# Tuning a minibinder against a putative glutamine-binding protein

The target is a putative glutamine transport system substrate-binding protein from Actinomycetes, possibly just one domain of it. Its site combines strands, loops and short stretches of helix, with hydrophobic patches among charged residues.

Target sequence: MIPATPHRRLAPAAAAATALAAALTLGACSSPDDVEAEGAATEETVGARTPEEIKEDGTIKIGSFSDKSPFGYVDENGEFAGYDIEFGERIAEELGVELEWVPVAAQSRVEFLESGKVDIILANFTVTDERKEKVDFAGPYMTVSFGAVSPADAPVEEDDLDDASIVIVKGTTQDAWIEENQPDWDVTKYEQYNEVTSALRDGRGDVWITDNTEALAFTADTDEFVTSIPNFGEESAIAPAVAKGNDALRDWLDELLLKLGEEEFFHEAFEKTLAPVYGDVVEPEDLVVEGGQSSDVY

Starting binder, 73 residues: SRAEAFEELRSLLVAKMENEDPVAGIPESILEGRDPDDQDFIRKVVKIFMPELDPENQAEVQAALEAYEAAPQ

Here is the predicted structure of the unmutated complex.
Amino acid sequence: MIPATPHRRLAPAAAAATALAAALTLGACSSPDDVEAEGAATEETVGARTPEEIKEDGTIKIGSFSDKSPFGYVDENGEFAGYDIEFGERIAEELGVELEWVPVAAQSRVEFLESGKVDIILANFTVTDERKEKVDFAGPYMTVSFGAVSPADAPVEEDDLDDASIVIVKGTTQDAWIEENQPDWDVTKYEQYNEVTSALRDGRGDVWITDNTEALAFTADTDEFVTSIPNFGEESAIAPAVAKGNDALRDWLDELLLKLGEEEFFHEAFEKTLAPVYGDVVEPEDLVVEGGQSSDVY
Amino acid sequence: SRAEAFEELRSLLVAKMENEDPVAGIPESILEGRDPDDQDFIRKVVKIFMPELDPENQAEVQAALEAYEAAPQ
Repeated sequence: MIPATPHRRLAPAAAAATALAAALTLGACSSPDDVEAEGAATEETVGARTPEEIKEDGTIKIGSFSDKSPFGYVDENGEFAGYDIEFGERIAEELGVELEWVPVAAQSRVEFLESGKVDIILANFTVTDERKEKVDFAGPYMTVSFGAVSPADAPVEEDDLDDASIVIVKGTTQDAWIEENQPDWDVTKYEQYNEVTSALRDGRGDVWITDNTEALAFTADTDEFVTSIPNFGEESAIAPAVAKGNDALRDWLDELLLKLGEEEFFHEAFEKTLAPVYGDVVEPEDLVVEGGQSSDVY
Repeated sequence: SRAEAFEELRSLLVAKMENEDPVAGIPESILEGRDPDDQDFIRKVVKIFMPELDPENQAEVQAALEAYEAAPQ
């Protein structure tokens, strides 16, 4: 969790969302041919497509990880798979559109929303006050805290961190937390999860600090590594993100999350994508959020 | 050969990604050591990452993909 800056009083809705609504109204005008061209241009506000605009286009673009198994990754068949992927597939189904997955790095998630490269980020995106200044989140679908992975024959415990060589992924909450709270730790930052796991396997770091849920998944099926710190820091929420000011899409997502909660959708997603990895180590109650409601963790 | 065409395709995709995309190392990680005869998998992975490239680079990678798929075993 990164308590960097409050932004509550500086959120005048981006004029882009209002302009998109006005553009849709202008696009509904059938008389002037000139309005059709202008209306289409105003509907293309960067990073702020409404559900109706996405339906008219016929394709939703969703950013997720391609290297963070079992949440978002490319599987042995060349297909996106994972807990985040299940939600994105359901979103596209509910809109009745094609789905284009866009691979992301942790540090690129905000930019991809701001530039309109994606409509939604579903990439284990932890809600923080700092991130709320730059994007808008719908309701959460998962909880998370920090954890740490180290070699099973040389486990790094919490008291050892001051003397350890730490590896992390850049642009994560771990990155921001360490810079703010433990700037003297010896940290090497990688841009991709595949790079961090390769570094750890090559002995190019003593310990990997990451999400507790990822740490537990990584070590669930191996003797080589252990989640030596299974949980630390404060519990946080993971939620879908949309461009700042995109109230239409955010509200649409919140309504969908309520509907999915009635179906226990994320419990089913857990059973399909996470339970085979976790076995008995993690239960759905440890991380699943249904209905888009996680009190004040958000 | 297909193996040679795969190596050319893989190297081209990796090189083009390194100049343009924050996920550049991921295609290399996925494709390293892959059986050159697994054409369906290789095509799917290329198609996942190719849209990250500028159109000129996409066309170049697309041509290499087509050459790979046409290459004899």

All structures here are computed, and every effect on binding comes from an interface score rather than an experiment.

The binder initially docks through a long loop, including P22, V23, I26 and R34, and its second helix, including F41, K44, I48, F49 and E52. Each step mutates the best design so far and is compared with it.

## Step 1: R to A at position 34, K to L at position 44

The variant ranks far lower. In the starting design, binder R34 forms a salt bridge with target E76, and binder K44 with target E79. Neither replacement can pair with an acid, which may explain why no reliable pose emerges. The start is kept.

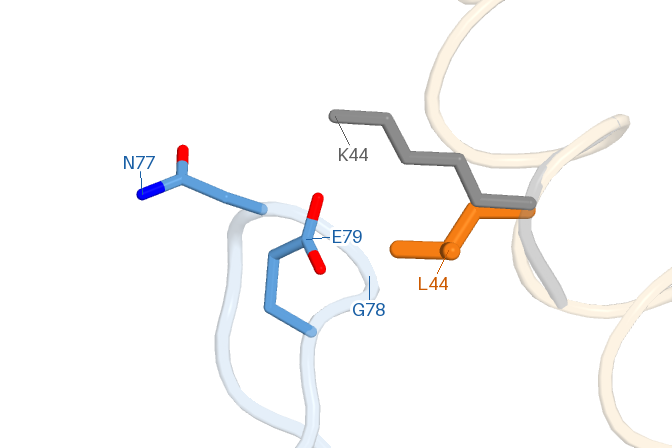
K to L at position 44, overlaid on the earlier pose near target N77, G78 and E79, with the old side chain gray, the new one orange and target residues blue. These views use one predicted model apiece and draw its polar contacts as dashes; the text goes by what most predictions agree on, which may be fewer bonds.

## Step 2: G to E at position 25, E to Q at position 52

Predicted affinity is much lower, and the placement is uncertain. Binder G25 originally makes a backbone hydrogen bond to target Q192, and binder E52 pairs with target K117. Glutamate may crowd the loop, while glutamine gives up the charge pair. Neither is kept.

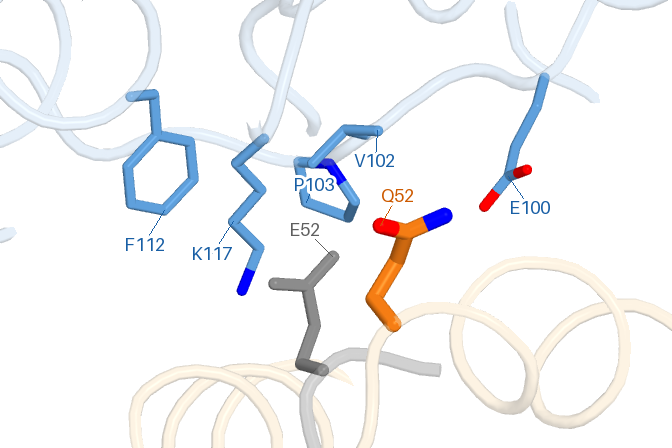
E to Q at position 52, overlaid on the earlier pose near target V102, F112 and K117.

## Step 3: I to T at position 26, R to Y at position 34

This pair also ranks far worse, without a trustworthy pose. Threonine offers less hydrophobic surface where I26 rests against target D67 and Q192, and tyrosine cannot reproduce the salt bridge to target E76. Either could be responsible, and the start stands.

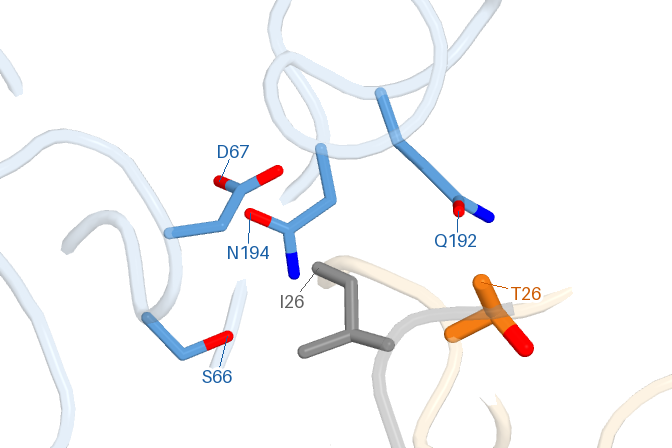
I to T at position 26, overlaid on the earlier pose near target D67, Q192 and N194.

## Step 4: F to Q at position 41, E to R at position 52

By the score, this variant is greatly inferior to the start, and it has no dependable pose. Glutamine removes the ring lying against target E76, N77 and G78. Arginine would bring a positive charge near target K117, plausibly turning attraction into repulsion.

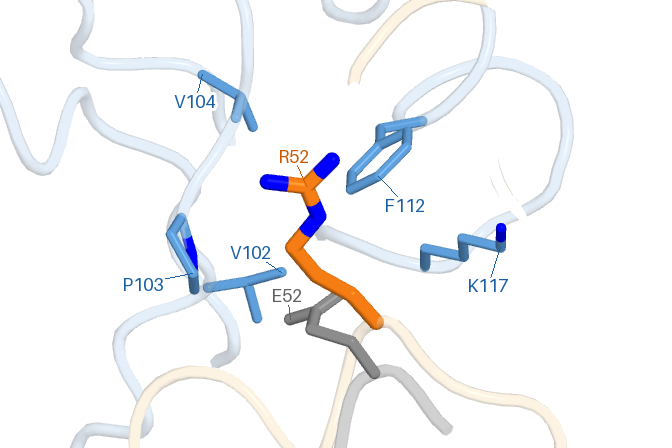
E to R at position 52, with target V102, F112 and K117.

## Step 5: I to M at position 48, E to L at position 52

The modelled interaction gets stronger, and both mutations are carried forward. M48 touches the same target residues as the isoleucine: V74, F80 and P103. L52 trades the salt bridge for packing against target F112 and K117, whose long hydrocarbon stem can suit a leucine.

Binder V23 also gains contact with F112, while R34 loses its salt bridge. Added hydrophobic burial may outweigh the lost charge pairs, though the credit belongs to the mutations jointly.

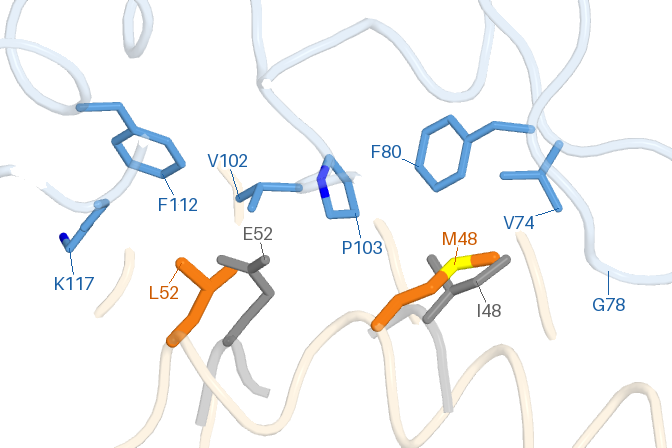
I to M at position 48 and E to L at position 52, with target V74, F80, P103, F112 and K117.

## Step 6: V to Q at position 14, F to Y at position 49

The result ranks lower and is set aside. Position 14 has no lasting target contact either way. Y49 keeps the packing on target P103 and adds a hydrogen bond to S66, but the pose shifts: binder P22 leaves target Q107 and S108, and binder V23 leaves F112. Those losses may cost more than the bond returns.

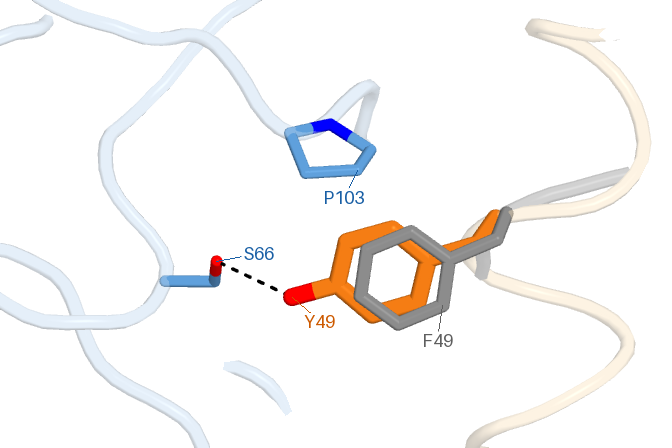
F to Y at position 49 near target S66 and P103, with the old binder overlaid on the new pose.

## Step 7: I to W at position 30, L to G at position 52

Predicted affinity is far lower, so the step 5 design stays. I30 only grazes target S66 and V74, and the bulkier tryptophan finds no stable contact. Glycine abandons the packing on target F112 and may loosen the helix. The binder adopts a different pose.

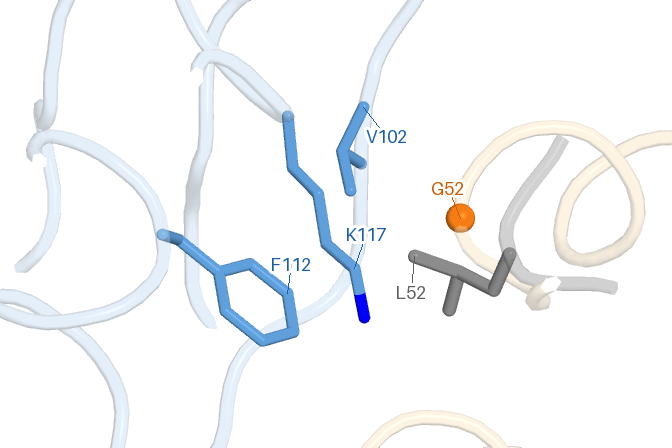
L to G at position 52, with target V102, F112 and K117.

## Step 8: R to V at position 10, F to Y at position 41

This variant ranks higher and becomes the best design so far. Y41 preserves the ring's packing on target E76, N77 and G78, and adds a hydrogen bond to the backbone of D75. The pose shifts, moving binder P22 from target A105, Q107 and S108 onto E111, F112 and K117.

Position 10 makes no persistent contact, so the tyrosine is the likelier cause, although an indirect effect of V10 remains possible.

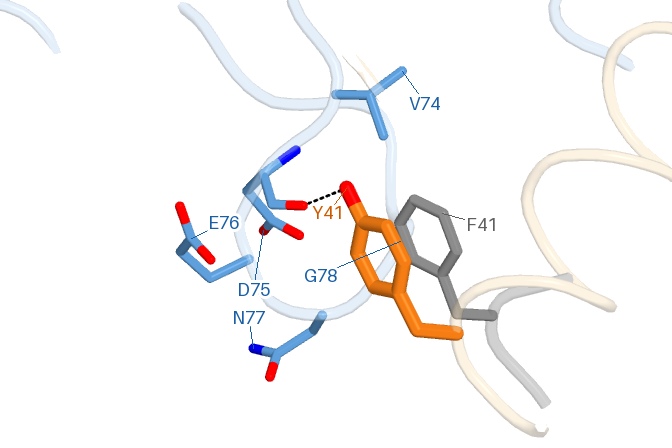
F to Y at position 41, with target D75, E76, N77 and G78.

## Step 9: A to V at position 24, P to S at position 51

The modelled interaction gets much weaker, and both are dropped. V24 packs against target F112 but loses alanine's backbone hydrogen bond to Q192. Binder G25 and Y41 also lose their bonds to the target backbone, at P103 and D75. The branched valine may displace the loop. Serine gives up only a faint contact with target E100, but replacing proline could alter the helix.

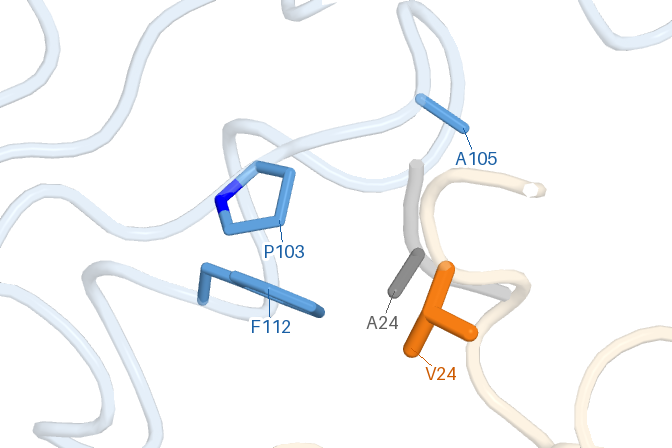
A to V at position 24, with target P103, A105 and F112.

## Step 10: S to T at position 11, F to Y at position 49

Against the step 8 design, this ranks far worse. Position 11 stays off the interface, and Y49 again turns its hydroxyl to target S66, where phenylalanine simply packs. Binder D21 gains a salt bridge to target K117, but P22 loses its seat on E111, F112 and K117.

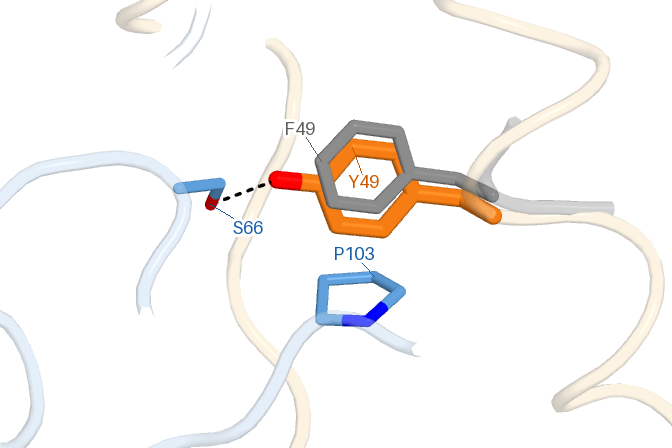
F to Y at position 49, with target S66 and P103.

## Step 11: E to D at position 7, F to Y at position 49

Once more the variant is far inferior by the score, and is discarded. Position 7 has no steady contact, Y49 bonds to target S66, and binder P22 slips from the F112 patch toward Q107. Tyrosine 49 has now fared worse alongside three different non-contacting mutations, suggesting that accommodating its hydroxyl disturbs the loop's fit.

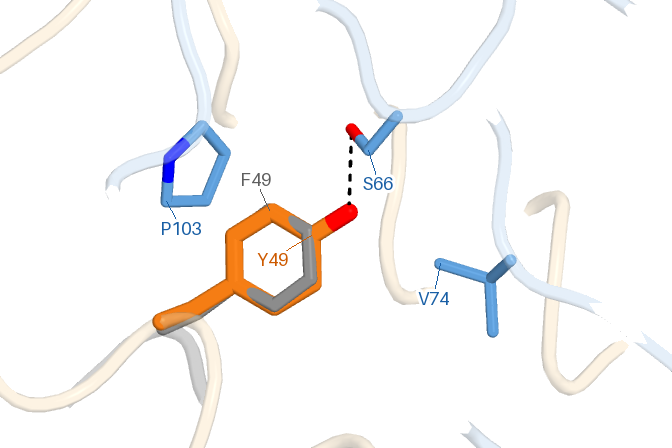
F to Y at position 49, with target S66, V74 and P103.

## Step 12: G to E at position 25, M to I at position 48

Predicted affinity is lower, leaving the step 8 design in place. E25 loses glycine's backbone bond to target P103 and sits near target E195, where like charges probably repel. I48 still packs on target V74 and F80 and adds P103, so the glutamate looks the likelier culprit. Binder Y41 also loses its bond to D75.

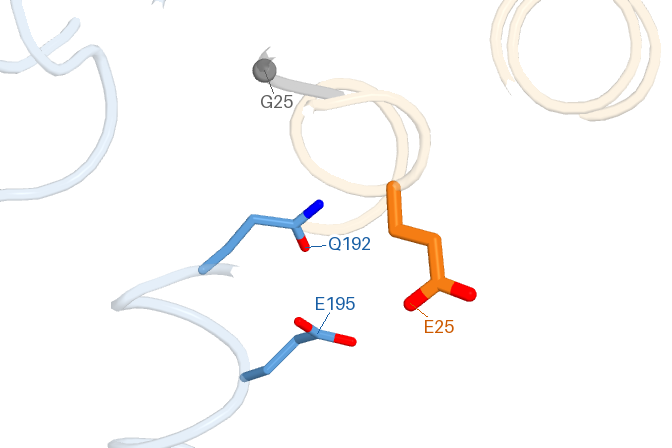
G to E at position 25 near target Q192 and E195, with the old binder overlaid on the new pose.

## Step 13: K to G at position 44, F to W at position 49

The variant ranks far lower, has no convincing pose and is not kept. Glycine removes K44's salt bridge to target E79 and its hydrogen bond to the N77 backbone. Tryptophan may be too large for the space by target S66 and P103.

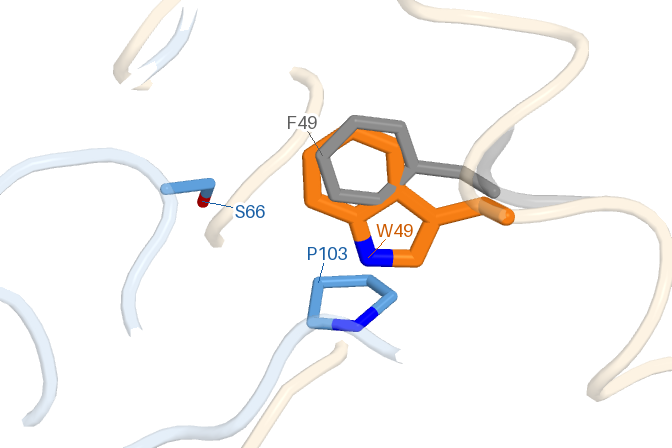
F to W at position 49, with target S66 and P103.

## Step 14: P to L at position 22, Y to F at position 41

The modelled interaction gets weaker. Leucine fails to hold proline's contacts with target E111, F112 and K117, and F41 keeps its packing but cannot bond to D75. As the pose shifts, binder V23 and A24 lose their backbone bonds to target S108 and Q192. Proline's rigidity may help hold this loop in shape.

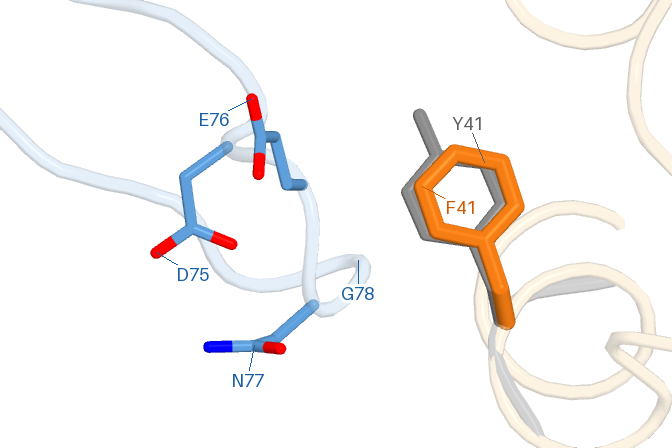
Y to F at position 41 near target D75 through G78, with the old binder overlaid on the new pose.

## What this target wants from a binder

The overall best is the step 8 design, carrying V10, Y41, M48 and L52. It ranks far better than the start, with a confidently predicted interface.

Final sequence: SRAEAFEELVSLLVAKMENEDPVAGIPESILEGRDPDDQDYIRKVVKMFMPLLDPENQAEVQAALEAYEAAPQ

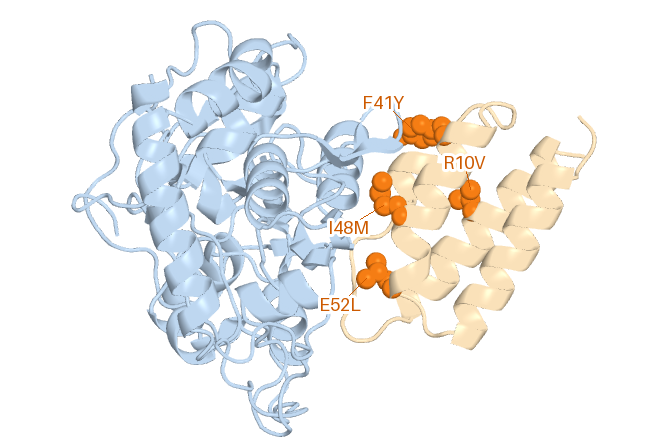
The final complex, with the target pale blue, the binder pale orange and the mutated side chains as orange spheres.

Since mutations came in pairs, individual preferences are inferences. In the binder loop, the predictions favor P22 against target F112, and small residues at 24 and 25 that let the backbone bond to Q192 and P103. V23 and I26 add packing on target Q107 and Q192.

Along the helix, they favor tyrosine at 41 to reach the D75 backbone, a hydrophobic residue such as methionine at 48 over V74 and F80, and phenylalanine at 49 and leucine at 52 around P103. Positive side chains at binder positions 34 and 44 complement target E76 and E79.

The predictions argue against removing those positive charges, putting an acid at 25, enlarging 49 to tyrosine or tryptophan, or shrinking 52 to glycine. An extra hydrogen bond appears worthwhile only when the rest of the interface stays well seated.